The target is a type II toxin-antitoxin system RelE/ParE family toxin from an unclassified Wolbachia.

Target sequence: MRSRITKAINERLTTDPIKFGKPLRGRLKGYRRIRVSDYRIIYTVNIAKHKVFVATAGHRDTIYEKAT

Starting nanobody, numbered sequentially along the chain: DVQLVESGGGLVQPGGSLRLSCAASGRTISTLPMGWFRQAPGKAREFVVAISRGGDPYDAVSLEGRFTISRDNAKNTVYLQINSLRPEDTAVYYCASVEVEFDFIIGDLRLYDYWGQGTLVTVSS

The predicted pose of the binder on its target:
Amino acid sequence: MRSRITKAINERLTTDPIKFGKPLRGRLKGYRRIRVSDYRIIYTVNIAKHKVFVATAGHRDTIYEKAT
Amino acid sequence: DVQLVESGGGLVQPGGSLRLSCAASGRTISTLPMGWFRQAPGKAREFVVAISRGGDPYDAVSLEGRFTISRDNAKNTVYLQINSLRPEDTAVYYCASVEVEFDFIIGDLRLYDYWGQGTLVTVSS
Repeated sequence: MRSRITKAINERLTTDPIKFGKPLRGRLKGYRRIRVSDYRIIYTVNIAKHKVFVATAGHRDTIYEKAT
Repeated sequence: DVQLVESGGGLVQPGGSLRLSCAASGRTISTLPMGWFRQAPGKAREFVVAISRGGDPYDAVSLEGRFTISRDNAKNTVYLQINSLRPEDTAVYYCASVEVEFDFIIGDLRLYDYWGQGTLVTVSS
């Protein structure tokens, strides 16, 4: 499972972290997510520096409870 | 496999400073992301600061910039500088790493494969 998540990060977020991820709302405003099977990767982008911070990754049923 | 050994923990006074070291072996860390985490008594292990493969750091906002990561590739060692120590900084501090191809900063402990044994920092009152 971890390897699938890191592979998706490597393939999608390195290509275009803005295009591939969807912005989040509410308490997660400013974060984005991509979906990997039943898992989600929550991240943020510093556009000026072209840097990605991967904040959390986990199962869709629990990921939004711990992302704060 | 990568082996990580933390050192530099101890008893310090509030307001003091401390530098922790994380010596790596088994692989050169110059192109690995590295992170520092901590676990206070009775609490979950939490993110402190991390550095990407390319050397870009990101620290937890709640720590107000008191924690700084740096890397010395010649010594295959990562450091954690802790300033303005507070009693709530008392914890076991862990360094961690993972083999990935991307140049991102990783803040989720579950994405790290290699962990040190931890070094205890105690901030006395």

All structures here are predictions, and every effect on binding is computed from the modelled interface rather than measured.

The first round makes the replacement R110T in the binder's CDR3, and predicted affinity rises. Arg110 hydrogen bonds to the target's Thr56 and the backbone of Ala57, but holds its positive charge near target Lys66. Threonine gives up those bonds and keeps a backbone bond to target Arg2, while binder Asp103 gains a salt bridge and a backbone bond to target Lys51. Relief of charge repulsion plausibly helps. R110T is carried forward.

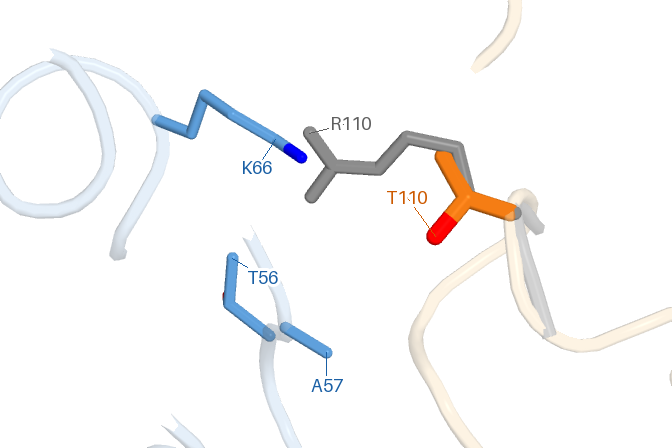
R110T beside target Thr56, Ala57 and Lys66, with the old side chain gray, the new one orange and target residues blue. Only one of the repeated predictions is pictured each time, with dashes for its possible hydrogen bonds; some don't hold up in repeat predictions, and the text doesn't count them.

Next comes P57E in CDR2, and the modelled interaction gets much weaker. Neither proline nor glutamate holds a steady contact with the target. Elsewhere, binder Glu101 and Asp103 lose hydrogen bonds to target Asn10 and Lys51 while other contacts form, so any cause appears indirect.

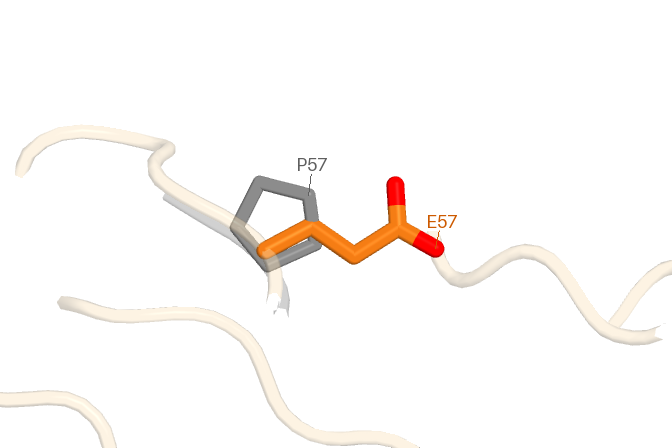
P57E, with no target residue close enough to be drawn.

I106P, in CDR3, is predicted to impair binding severely. Ile106 only grazes target Phe53 and Val54, but the binder residues on either side bond to the backbone of that target strand. The variant cannot be placed reliably, perhaps because proline's ring distorts this stretch of loop.

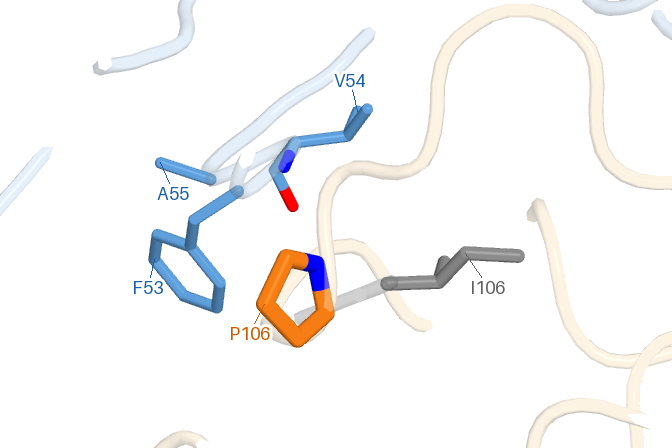
I106P laid onto the earlier design's pose, near target Phe53, Val54 and Ala55.

With D103G, also in CDR3, predicted affinity falls sharply. Asp103 holds target Lys51 through a salt bridge and a backbone hydrogen bond, whereas glycine makes no lasting contact. Losing that anchor and loosening the loop may both contribute.

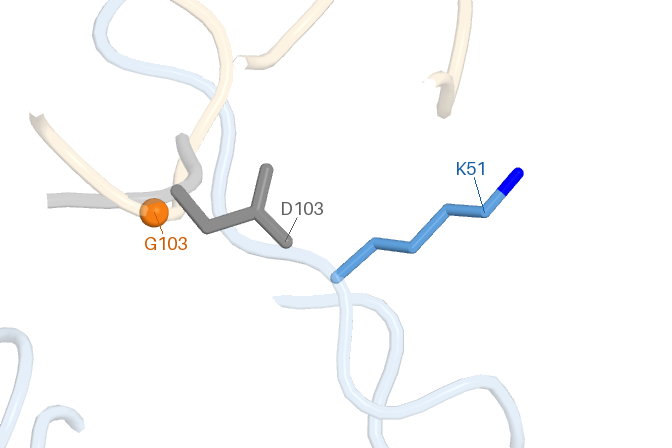
D103G beside target Lys51.

The replacement G107A makes the modelled interaction far weaker. Gly107 in CDR3 forms a backbone-to-backbone hydrogen bond with target Val54, and with alanine no dependable complex emerges. Such close pairing may leave no room for a methyl group, or may need a backbone shape that favors glycine.

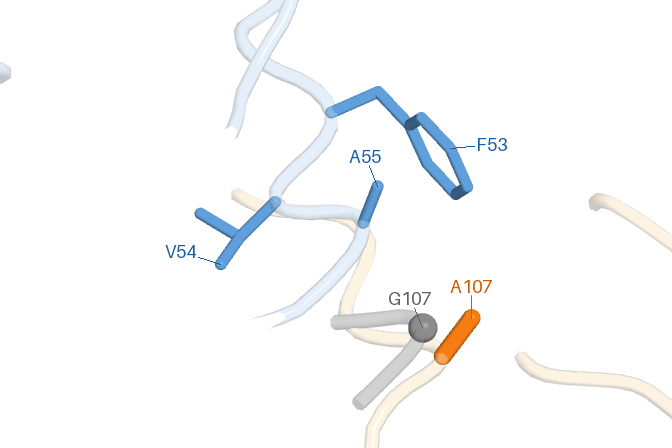
G107A near target Phe53, Val54 and Ala55.

At the same position, G107E is predicted to impair binding greatly. The binder's placement again becomes uncertain. Since a small neutral side chain and a long acidic one both fare badly, the likely problem is having a side chain at all.

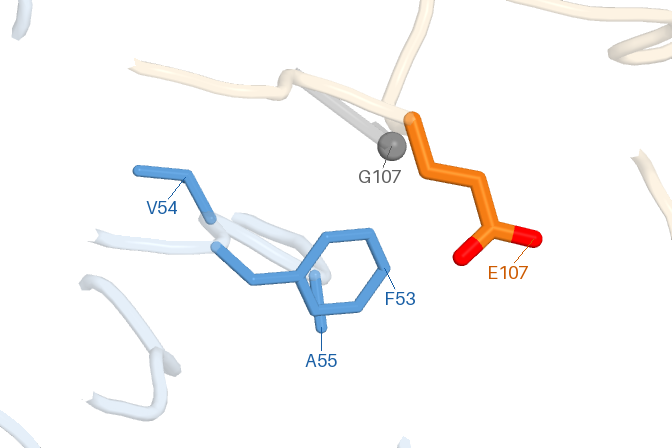
G107E near target Phe53, Val54 and Ala55.

The next round tries F104Y in CDR3, and predicted affinity falls steeply. Phe104 lies against target Ile9, Leu13, Thr14 and Val52, a largely nonpolar patch between helix and strand. Tyrosine keeps these contacts and adds hydrogen bonds to the backbone of Leu13 and Thr14, but binder Asp103 loses its backbone bond to target Lys51. The new bonds may not repay the cost of fitting a longer, more polar group here.

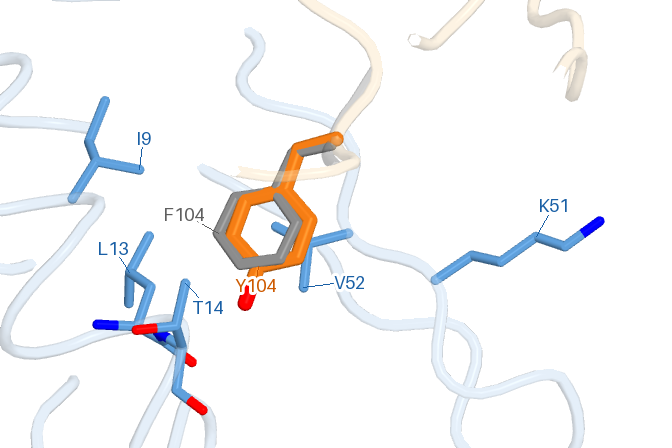
F104Y among target Ile9, Leu13, Thr14, Lys51 and Val52.

Under Y112R, further along CDR3, the modelled interaction gets much weaker. Tyr112 merely brushes target Arg2, yet the arginine variant has no trustworthy binding position. Repulsion from Arg2 or lost support for the loop is possible, though so faint a contact cannot settle the cause.

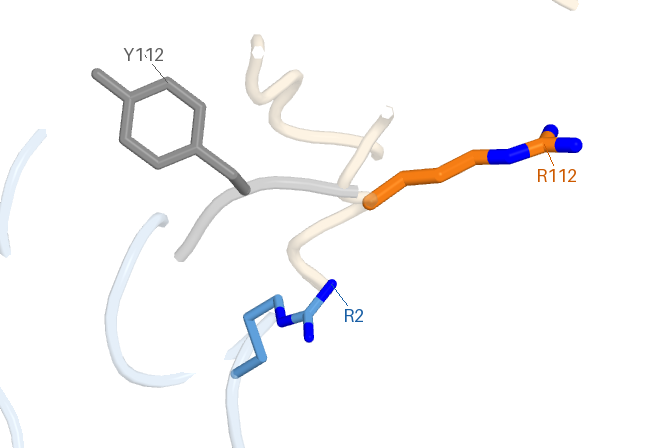
Y112R laid onto the earlier design's pose, near target Arg2.

Y58F in CDR2 and F102R in CDR3 are made together, and predicted affinity falls a long way. Binder residue 58 rests against target Phe53 with or without its hydroxyl. Phe102 covers Thr6, Ile9 and Asn10 on the target helix, whereas arginine leaves them for Thr14. That lost coverage is the likelier cause, but the replacements are not tested separately.

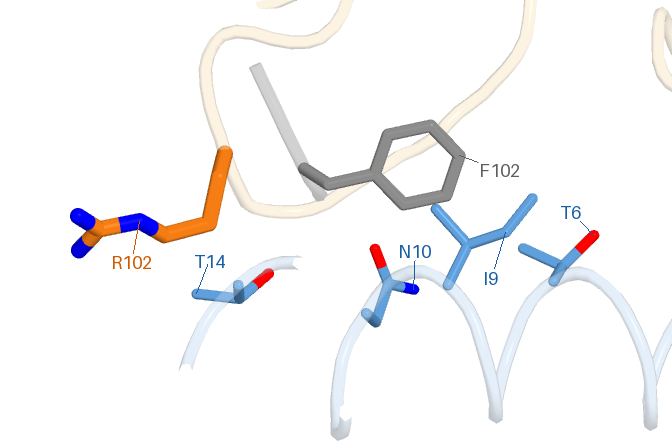
F102R near target Thr6, Ile9, Asn10 and Thr14.

Returning to binder position 104, F104V is predicted to improve binding. Valine retains target Ile9 and Val52, lets go of Leu13 and Thr14, and reaches Val54. The gain comes even though binder Glu101 and Asp103 lose hydrogen bonds. Taken with the tyrosine result, this suggests that the patch prefers a compact nonpolar side chain. F104V joins the best design so far.

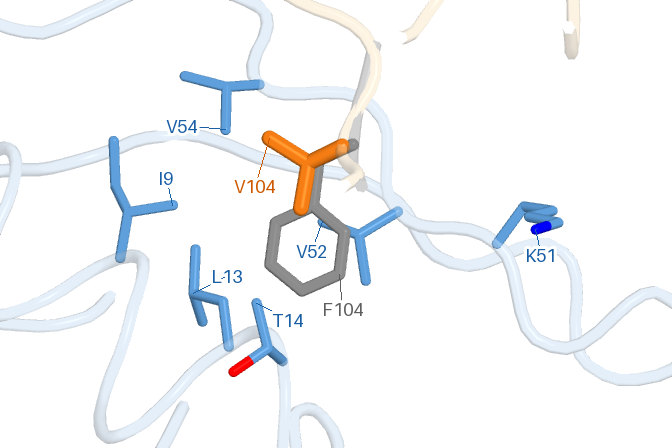
F104V among target Ile9, Leu13, Thr14, Lys51, Val52 and Val54.

With I105L and T110I, both in CDR3, the modelled interaction gets far weaker. Like Ile105, leucine touches target Phe53 and bonds to the backbone of Val52 and Val54. Thr110 by now only skims the target; isoleucine makes a backbone bond to target Arg2 as binder Leu111 loses its own. These small shifts do not explain the drop, and neither replacement can be singled out.

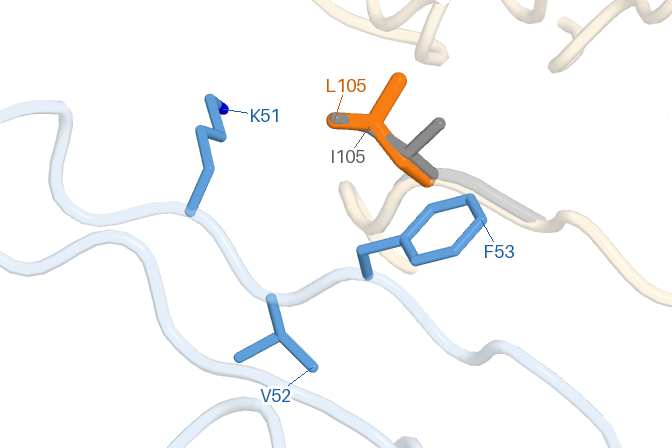
I105L beside target Lys51, Val52 and Phe53.

F102W follows, and predicted affinity falls heavily. Phenylalanine's contacts with target Thr6, Ile9 and Asn10 give way to a complex too uncertain to interpret. Tryptophan is also aromatic, but its larger ring system may not fit against this helix.

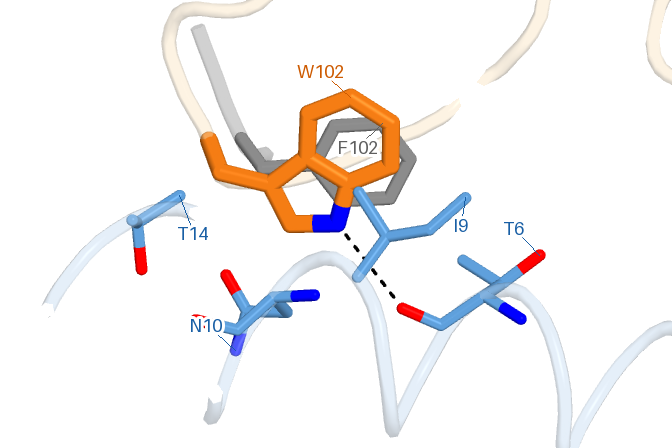
F102W near target Thr6, Ile9, Asn10 and Thr14.

D108M, in CDR3, leaves predicted affinity about the same. Asp108 hydrogen bonds to target Thr56 and the backbone of Ala57, and forms a salt bridge with Lys66. Methionine instead lies against target Ile5, Val54, Thr56 and Ala57, and bonds to Val54 through its backbone. Nonpolar contact apparently offsets the lost polar bonds. Asp108 stays.

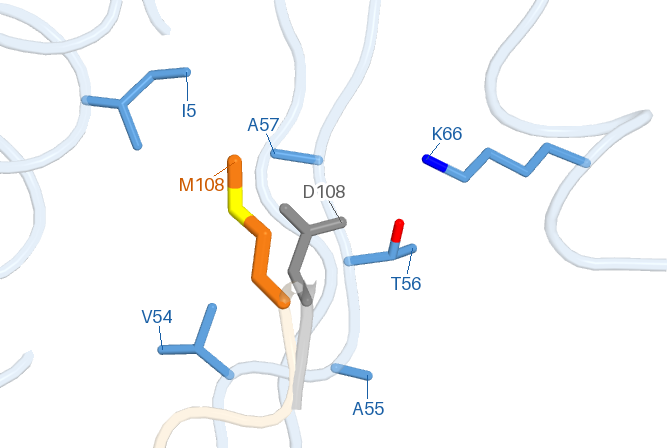
D108M among target Ile5, Val54, Ala55, Thr56, Ala57 and Lys66.

The replacement F102I is predicted to impair binding. Isoleucine keeps target Ile9 and Asn10 and picks up Leu13 and Thr14, but no longer reaches Thr6. Alongside the other variants here, this suggests that the helix suits a flat ring of phenylalanine's size.

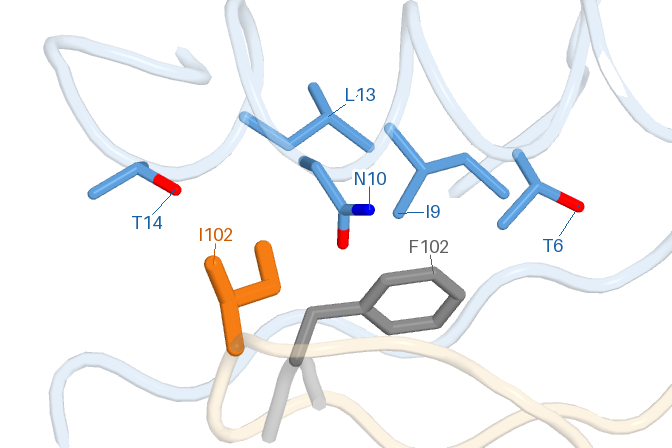
F102I near target Thr6, Ile9, Asn10, Leu13 and Thr14.

In CDR2, D56G makes the modelled interaction weaker. Asp56 lies against target Lys51 and forms a salt bridge with it, while glycine hardly reaches it. Charge pairing and side-chain contact disappear together, so this round cannot tell which matters.

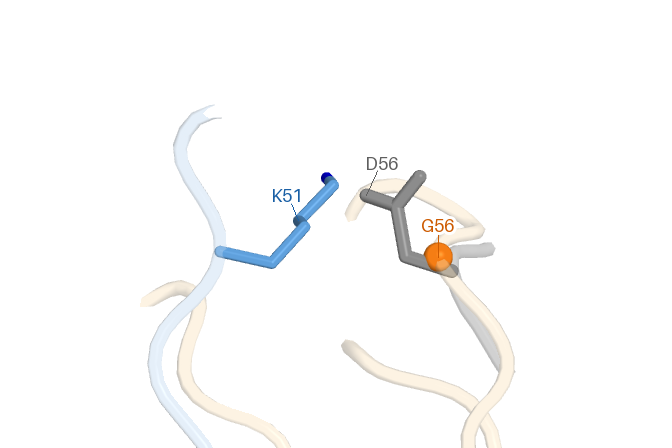
D56G beside target Lys51.

When L111Y and D113K are combined in CDR3, predicted affinity falls drastically. Both original residues engage target Arg2, Leu111 by a backbone hydrogen bond and Asp113 by a salt bridge. The variant finds no reliable placement. Lysine could repel Arg2 and tyrosine could crowd the site, but their effects cannot be separated.

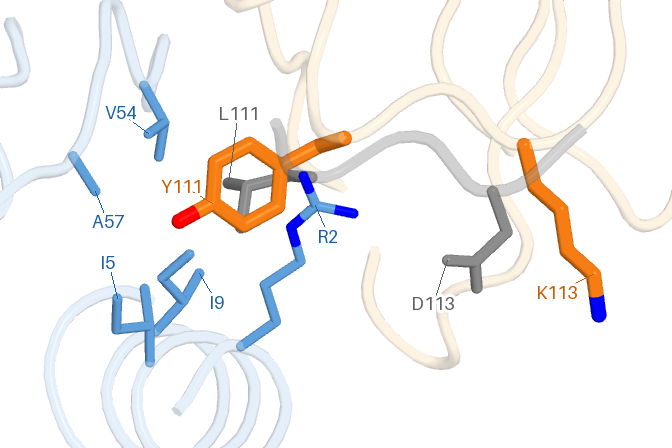
L111Y and D113K near target Arg2, Ile5, Ile9, Val54 and Ala57.

With D56K in CDR2, the modelled interaction gets stronger. Lysine still lies against target Lys51 and adds a hydrogen bond to the backbone of target His50. Both Asp56 and binder Asp103 lose their salt bridges to Lys51, but binder Pro57 gains a backbone bond to it and Ile105 now touches it. Given the glycine result, side-chain contact seems to matter more here than opposite charge. D56K is kept.

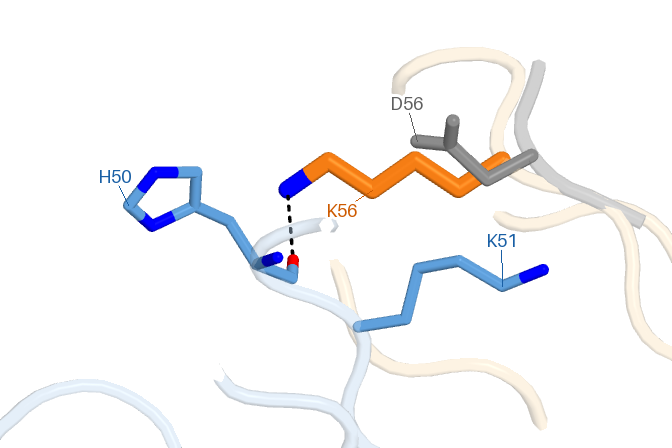
D56K beside target His50 and Lys51.

P57E in CDR2 is then paired with I106L in CDR3, and predicted affinity rises. Glutamate preserves proline's backbone bond to target Lys51, and leucine settles against target Val54, which isoleucine only grazed. The added nonpolar contact may help, but neither replacement is isolated in this setting. P57E alone was strongly unfavorable in an earlier design, so its effect may depend on context. Both are carried forward.

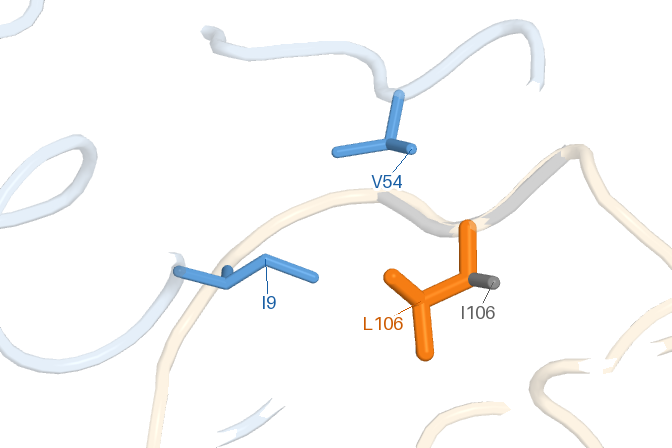
I106L near target Ile9 and Val54.

The best design overall carries D56K, P57E, F104V, I106L and R110T. Its interface is confidently modelled, and it is predicted to bind far better than the starting nanobody.

Final sequence: DVQLVESGGGLVQPGGSLRLSCAASGRTISTLPMGWFRQAPGKAREFVVAISRGGKEYDAVSLEGRFTISRDNAKNTVYLQINSLRPEDTAVYYCASVEVEFDVILGDLTLYDYWGQGTLVTVSS

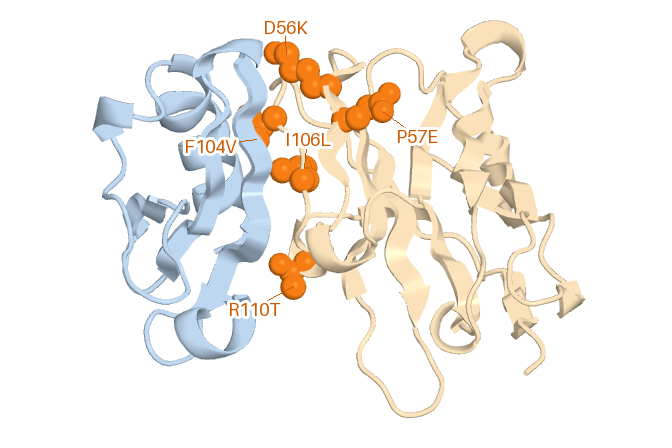
The whole final complex, with the target pale blue, the binder pale orange and side chains that differ from the start as orange spheres.

Against this target, the predictions favor a CDR3 that pairs with the strand at target Val52 and Val54 through the backbones of binder Ile105 and Gly107. Position 107 is best left as glycine, and position 106 suits an aliphatic residue such as leucine rather than proline. Facing the target helix, they favor phenylalanine at binder position 102 over tryptophan or isoleucine, and compact valine at 104 over an aromatic ring. Target Phe53 is covered by the binder's framework Phe47, along with Tyr58 and Ile105.

Around target His50 and Lys51, the predictions favor a long side chain able to donate a hydrogen bond, such as lysine, at binder position 56, and disfavor glycine at 56 or 103. Position 108 accepts either aspartate's polar bonds or methionine's nonpolar contacts. Near target Arg2 and Lys66, they favor neutral threonine at binder position 110 and keeping Tyr112 and the Asp113 salt bridge, with added positive charge best avoided. Throughout, fit appears to count for more than extra hydrogen bonds or salt bridges.